The target is a DUF985 domain-containing protein from Chaetothyriales.

Target sequence: MAPSADSIIATLNLTAHPEGGYFRETFRDDSSSPQQSRPASTLIYYLLRSTQFSALHRLDATEVWHFYAGTAALEVVELPVDGDGRVGPKVTRLGMRLEEGERPQCVVGKGTWFGARLAREGGGGEGEGERWALVGCTVAPGFLFEKFEMGSRERLLAEWPGCEDVVRELTRDG

Starting nanobody, numbered sequentially rather than by an antibody scheme: QVQLQESGGGLVQAGGSLRLSCAASGSKHKIYLMGWYRQAPGKQREFVAISAFGLTYYAGSVKGRFTISRDNAKNTVYLQMNSLEPEDTAVYYCNVKTPDGSYWGQGTQVTVSA

Backbone model:
Amino acid sequence: MAPSADSIIATLNLTAHPEGGYFRETFRDDSSSPQQSRPASTLIYYLLRSTQFSALHRLDATEVWHFYAGTAALEVVELPVDGDGRVGPKVTRLGMRLEEGERPQCVVGKGTWFGARLAREGGGGEGEGERWALVGCTVAPGFLFEKFEMGSRERLLAEWPGCEDVVRELTRDG
Amino acid sequence: QVQLQESGGGLVQAGGSLRLSCAASGSKHKIYLMGWYRQAPGKQREFVAISAFGLTYYAGSVKGRFTISRDNAKNTVYLQMNSLEPEDTAVYYCNVKTPDGSYWGQGTQVTVSA
Repeated sequence: MAPSADSIIATLNLTAHPEGGYFRETFRDDSSSPQQSRPASTLIYYLLRSTQFSALHRLDATEVWHFYAGTAALEVVELPVDGDGRVGPKVTRLGMRLEEGERPQCVVGKGTWFGARLAREGGGGEGEGERWALVGCTVAPGFLFEKFEMGSRERLLAEWPGCEDVVRELTRDG
Repeated sequence: QVQLQESGGGLVQAGGSLRLSCAASGSKHKIYLMGWYRQAPGKQREFVAISAFGLTYYAGSVKGRFTISRDNAKNTVYLQMNSLEPEDTAVYYCNVKTPDGSYWGQGTQVTVSA
């Protein structure tokens, strides 16, 4: 029997993330030196359910998303880095239906604004049941909250006019 | 704009304790991160402790001696500093983050005499 999102959250001790979804850091490769400012790598579980999304955010480090399981595939949405802003978003379909073009890994380069949503009909989901996807996210060099930025809708709309729909979808403020 | 009110600094003998606090006001968005940094004369500002999303992180040099805590209802973060050493002497800065940006306090001096 496939687990429910609630049972996954409980079993993995996930907590709500301000960008959206649920997460828990399971690994942080800390240095023993007090002068070391950055762990070598970090790893989290990350779960999206129902109509949740991962709001547009960025880091100063590369982040890799690894698909673990889901009733739906997940779309990783990146705002293009060329600075023009007129090109539309890059969307990677994260899932295990390899024959349908899904891939279980997605690499997001440092400094890239990105977010995520559950893939719509025809993705990895089946029927009317609860929709969720569970992934791992690796950050190297490791995740630091002081380098994490969430994006405001107003700023991102001004800088990426070619991505208006996804910016409005993947931000929570005005 | 977010405004930060820091307090609790001062002069203390080695082995002593201080408690810093920082109250944030004026934010139209949820504060998702509150933390403390410090800067000694002639050195770069360095991370001390962060409270975000129910998690806490500490610099190795203060782990076990300092404790960060947070009162979300008051948008206030605290730093309990125990077993202070002369090397902890620095200006301590409060930092908060919202979707609109990162905000810093003006700093509070902590001086630990031998």

Nothing here has been measured, and all structures and effects on binding are a model's predictions.

The first candidate makes the mutation P99Y in CDR3, where the proline rests against the target's M150. It is predicted to boost binding and becomes the incumbent, the design on which further mutations are made. The tyrosine keeps M150 and also reaches the target's G151, S152 and D173. The pose shifts, bringing the binder's Y37 and W104 to the target's E146 as its I50 withdraws, so the gain may reflect both the broader side chain and the new seating.

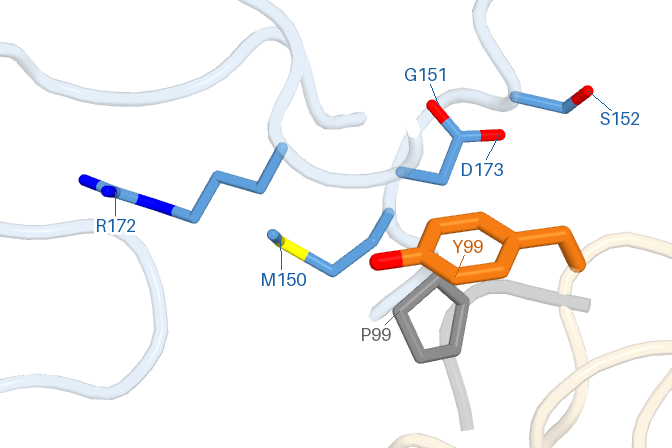
P99Y beside the target's M150, G151, S152 and D173, with the old side chain gray, the new one orange and target residues blue. In every panel, a dashed line is a polar contact in that particular model; only those that persist from model to model count as bonds in the text.

Next comes A52L/G54N/T98D. In CDR2, A52 touches the target's P18, while the binder's G54 and T98 have no lasting contact. Computed binding goes up, and all three mutations are carried forward. L52 spans the target's P18 and F145, whereas N54 and D98 still find no steady partner. Added hydrophobic packing is a plausible cause, but no single mutation can be credited.

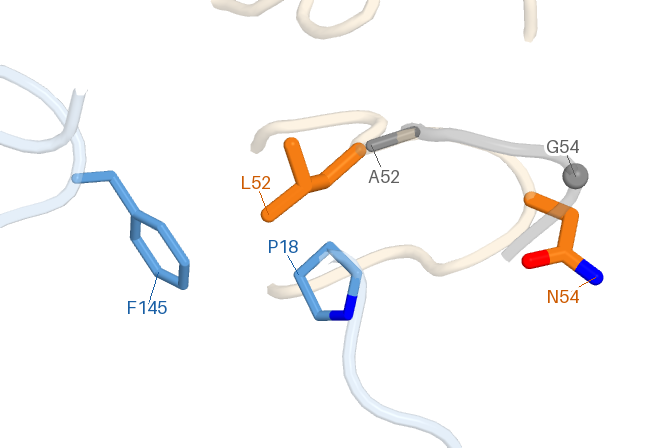
A52L and G54N, with the target's P18 and F145.

L52V/Y57I/Y99K replaces that leucine, a CDR2 tyrosine lying on the target's F23 and F145, and the CDR3 tyrosine covering its M150 to S152 and D173. Computed binding goes down sharply, and the incumbent stays. Of those partners, V52 keeps only P18, I57 only F145 and K99 only S152. The lysine forms a salt bridge with the target's E154, which apparently cannot offset thinner packing across the three sites.

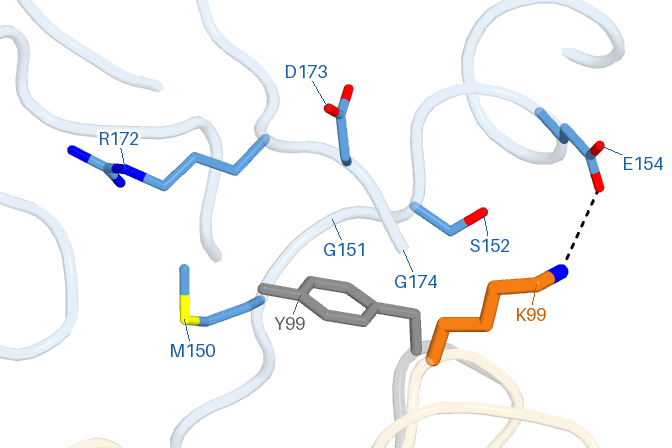
Y99K among the target's M150, G151, S152, E154 and D173.

Y32N alters a CDR1 tyrosine that leans on the target's M150 and hydrogen-bonds to its backbone. The mutation is predicted to diminish binding greatly and is dropped. The model cannot place this nanobody reliably, so there are no new contacts to read. Asparagine can form hydrogen bonds, but it is probably too short to replace either the ring or the hydroxyl at its tip.

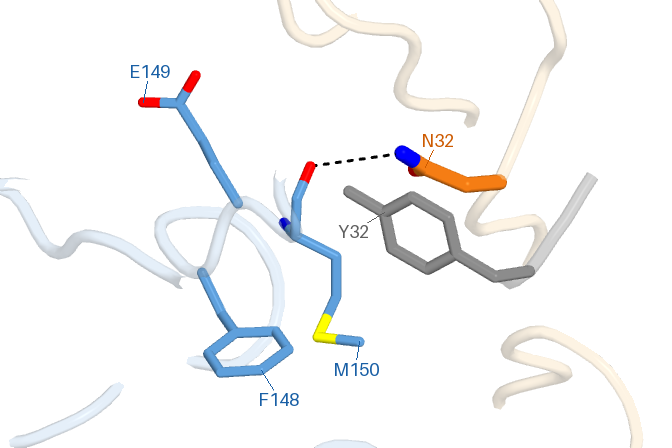
Y32N with the target's F148, E149 and M150.

Y32R/L33I/Y99S changes both tyrosines that contact the target's M150, along with a CDR1 leucine that only grazes its F145. Computed binding goes far down from the incumbent's, and no dependable pose emerges. Losing both aromatic rings is a likely cause, though the three effects cannot be separated.

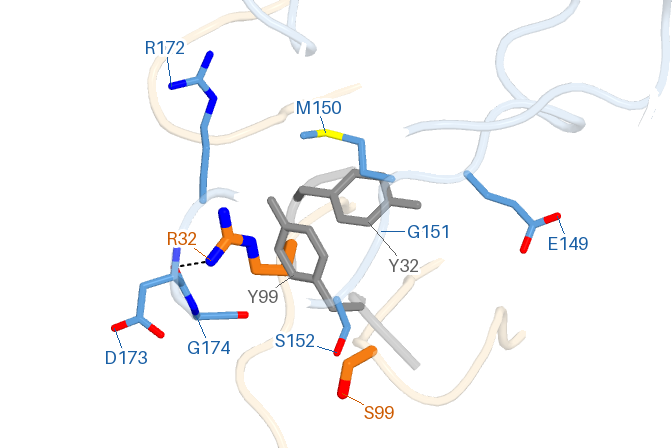
Y99S and Y32R with the target's E149 to S152 and R172 to G174.

Y99N changes only the ring that lies across the target's M150, G151, S152 and D173. It is predicted to diminish binding and is set aside. Asparagine touches and hydrogen-bonds to S152 but gives up the rest of the patch, and the binder's L52 leaves the target's F145. A local polar bond seems a poor trade for broad packing.

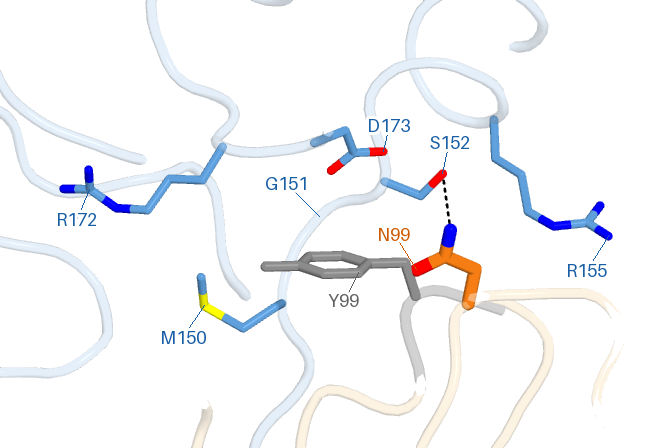
Y99N near the target's M150, S152, R155 and D173.

Y99E puts an acid in place of the same ring, over the target's M150 to S152 and D173. Computed binding goes down. Glutamate hydrogen-bonds to the target's S152 and, through its own backbone, to R155, but sits close to the target's E154. The binder's L52 and F53 also lose the target's F145 and P18, respectively. Charge repulsion may add to the cost of the lost packing.

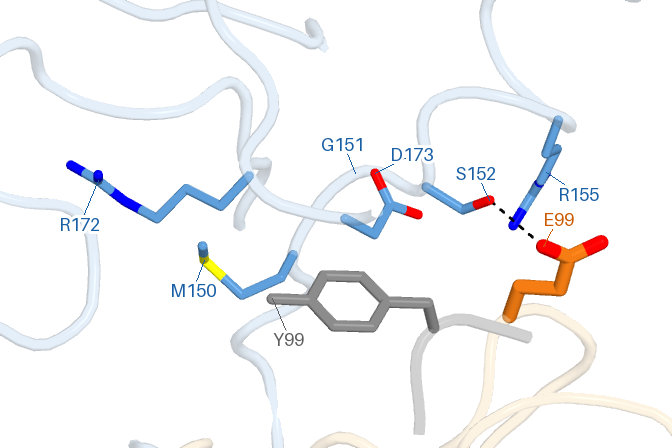
Y99E with the target's M150, S152, R155 and D173.

Y32F removes just the hydroxyl from the tyrosine that bonds to the backbone of the target's M150. This is predicted to diminish binding, so tyrosine stays. Phenylalanine lies against the target's F148 and M150, and the binder's Q44 gains a hydrogen bond to the backbone of the target's Q35. With the ring still seated, the missing bond to M150 is the likeliest explanation.

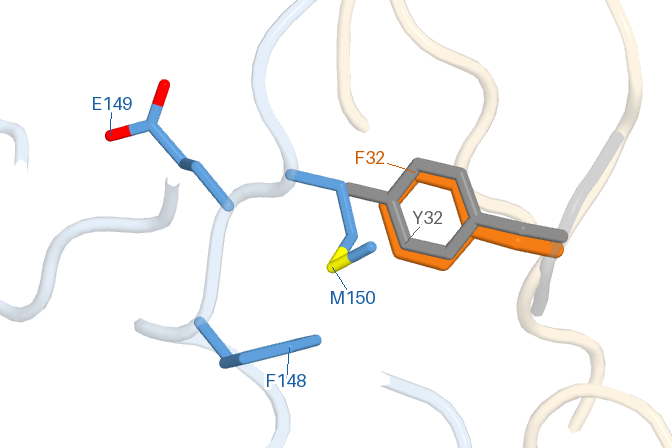
Y32F beside the target's F148, E149 and M150.

Y99P returns the starting proline to the position where tyrosine covers the target's M150 to S152 and D173. Computed binding goes down steeply, and the incumbent stands. Proline touches only S152, which suggests that in this pose its compact ring leaves most of the patch uncovered.

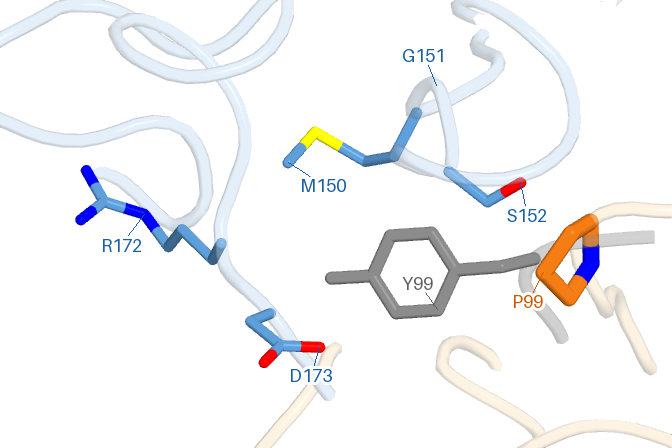
Y99P with the target's M150, G151, S152 and D173.

Y32E swaps the CDR1 ring, which packs against and bonds to the target's M150, for a carboxylate. The candidate is predicted to diminish binding severely, and its placement is too uncertain to interpret. A flexible, charged side chain is presumably ill suited to lying against a nonpolar methionine.

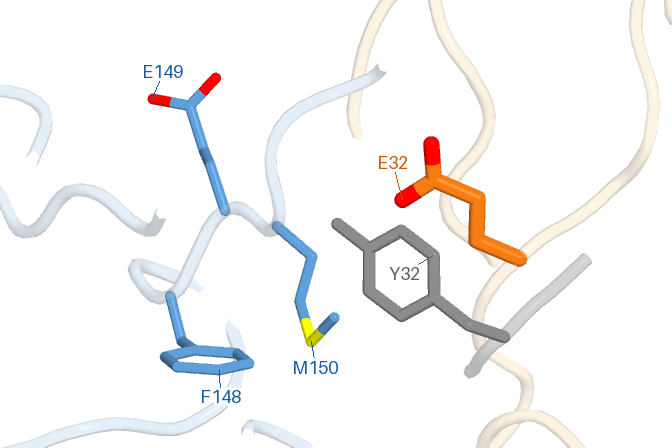
Y32E near the target's F148, E149 and M150.

With Y99D, a short acid replaces the tyrosine on the target's M150 to S152 and D173. Computed binding goes down. Aspartate holds only S152, with a hydrogen bond. The binder's L52 and F53 come off the target's F145 and P18, although its Q44 bonds to the backbone of the target's Q35. Neutral asparagine fares similarly, so lost coverage looks more important than charge.

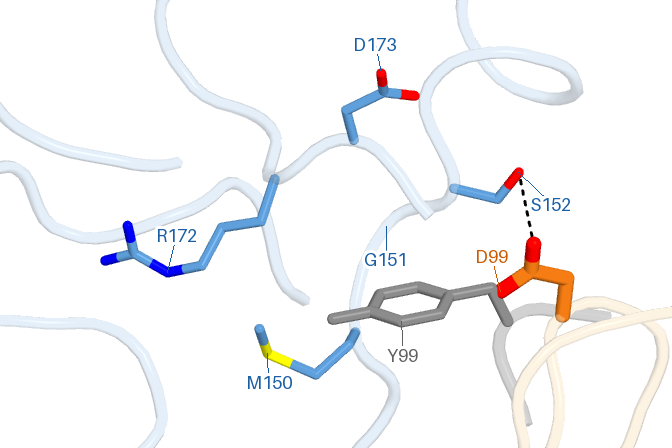
Y99D alongside the target's M150, S152, R155 and D173.

Y57R replaces the CDR2 tyrosine that sits against the target's F23 and F145. It is predicted to boost binding, and this candidate becomes the incumbent. Arginine keeps F145, while the binder's L33 settles on F145 and its L55 on F23. Meanwhile the binder's L52 leaves F145, and its W104 leaves the target's E146. Arginine can lie well along an aromatic ring and forms no salt bridge here, so the gain may come from repacking around the two phenylalanines.

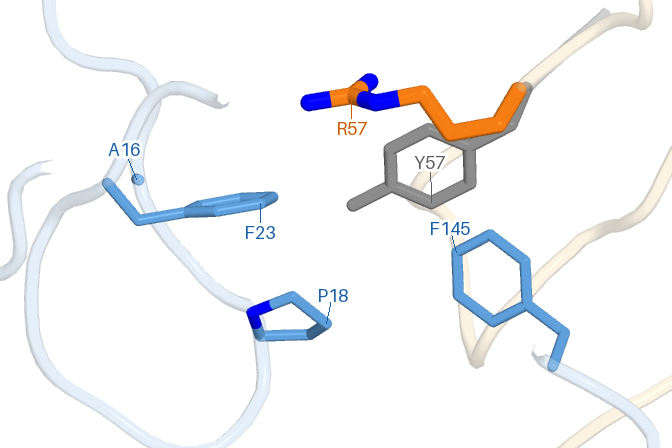
Y57R with the target's A16, P18, F23 and F145.

Y32F is now made alongside R57, where Y32 contacts the target's F148 and M150 and bonds to the M150 backbone. Computed binding goes down markedly, and the mutation is discarded. The ring keeps both packing partners, but the hydrogen bond is gone and the binder's L52 loses F148. A loss in both backgrounds strengthens the inference that the hydroxyl matters.

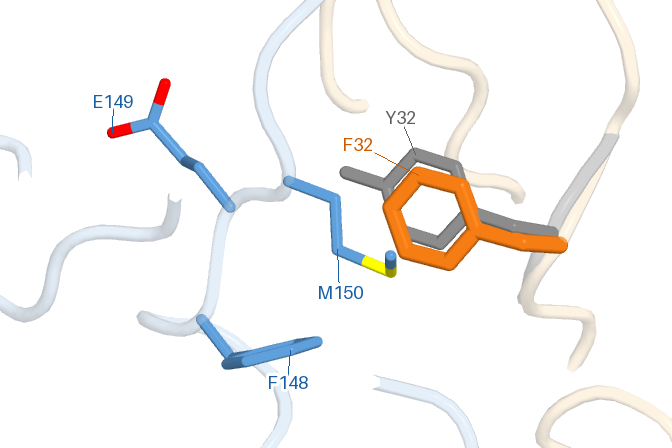
Y32F shown with the target's F148, E149 and M150.

L52Y enlarges a CDR2 leucine that, in the incumbent, touches the target's F148. It is predicted to diminish binding, so leucine is retained. Tyrosine reaches the target's H17, P18, F145, F148 and M150, while the binder's F53 loses M150. The binder's R57 gains a salt bridge with the target's E25 but also nears its like-charged R28. Crowding or repulsion could be responsible, but the contacts do not clearly explain the loss.

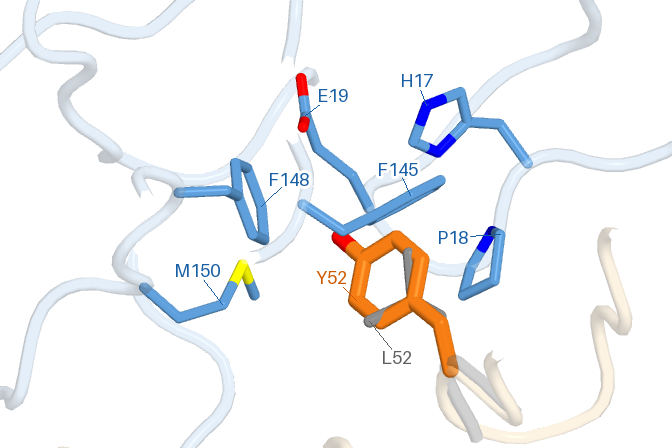
L52Y among the target's H17, P18, F145, F148 and M150.

Y99P is then made in the R57 background, where Y99 covers the target's M150 to S152 and D173 and bonds through its backbone to the target's R155. Computed binding is essentially unchanged, and the incumbent keeps its tyrosine. The pose shifts, and proline meets the target's G151 and S152, with a backbone-to-backbone hydrogen bond to the latter. The binder's H29, Y32 and I50 gain packing, while its L33, Y37 and L55 lose some. This reseating may compensate for the missing tyrosine, which would explain why the same mutation costs so much in the earlier background.

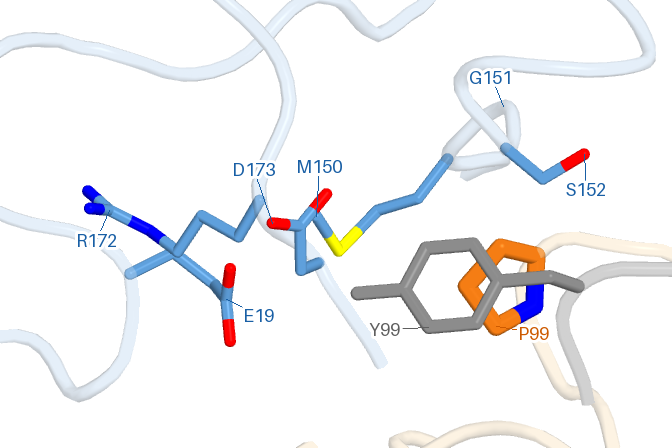
Y99P with the target's E19, M150, G151, S152 and D173.

F53Q puts an amide in place of a CDR2 ring touching the target's P18 and M150. Computed binding holds about level, and the mutation is not adopted. Glutamine keeps P18 and loses M150, while the binder's L52 regains the target's F145. Either the ring contributes little or its neighbor makes up the difference.

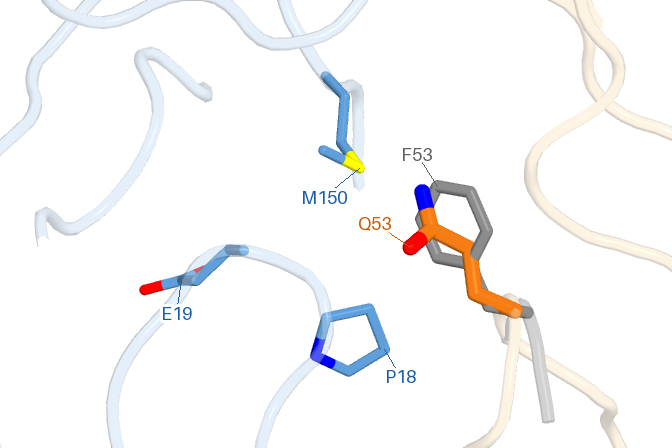
F53Q beside the target's P18, E19 and M150.

The best design overall is A52L/G54N/Y57R/T98D/P99Y. Its modelled interface is confident, and its computed binding is far above that of the starting nanobody.

Final sequence: QVQLQESGGGLVQAGGSLRLSCAASGSKHKIYLMGWYRQAPGKQREFVAISLFNLTRYAGSVKGRFTISRDNAKNTVYLQMNSLEPEDTAVYYCNVKDYDGSYWGQGTQVTVSA

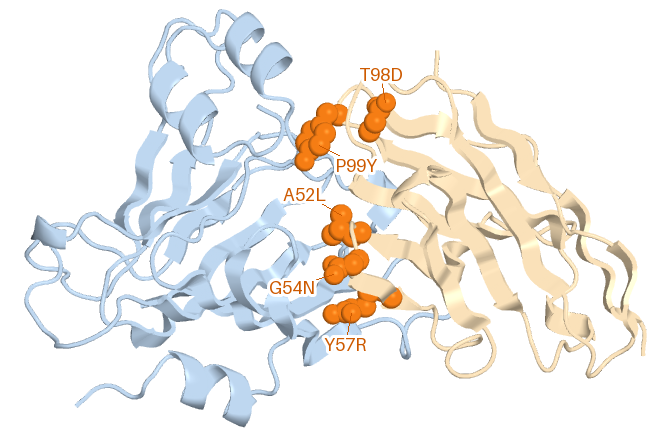
The whole final complex, with the target pale blue, the binder pale orange and the side chains that differ from the start as orange spheres.

The predictions favor a binder that covers the target's stretch from F145 to S152, packing on its side chains and hydrogen-bonding to its backbone. The clearest preference is tyrosine at binder position 32, with its ring on the target's F148 and M150 and its hydroxyl on the M150 backbone. Even phenylalanine falls short there. Tyrosine is also favored at 99, where it extends to the target's D173. Asparagine, aspartate and glutamate do worse despite bonding to the target's S152, and proline keeps pace only in the R57 background, with a shifted pose.

Around the target's F145, the predictions favor arginine at binder position 57, beside the nonpolar L33, F47 and I50. Leucine is preferred to the bulkier tyrosine at 52, while 53 tolerates glutamine. The binder's K97 bonds to the target's backbone at F145, E146 and F148, its Y37 bonds to E146, and its L55 covers P18 and F23. These three look worth keeping, though none is tested by mutation, and the separate value of the binder's N54 and D98 is unknown. The changes to avoid are removing the ring or hydroxyl at 32, trading broad packing at 99 for a local polar contact, and adding bulk at 52 merely because it touches more of the target.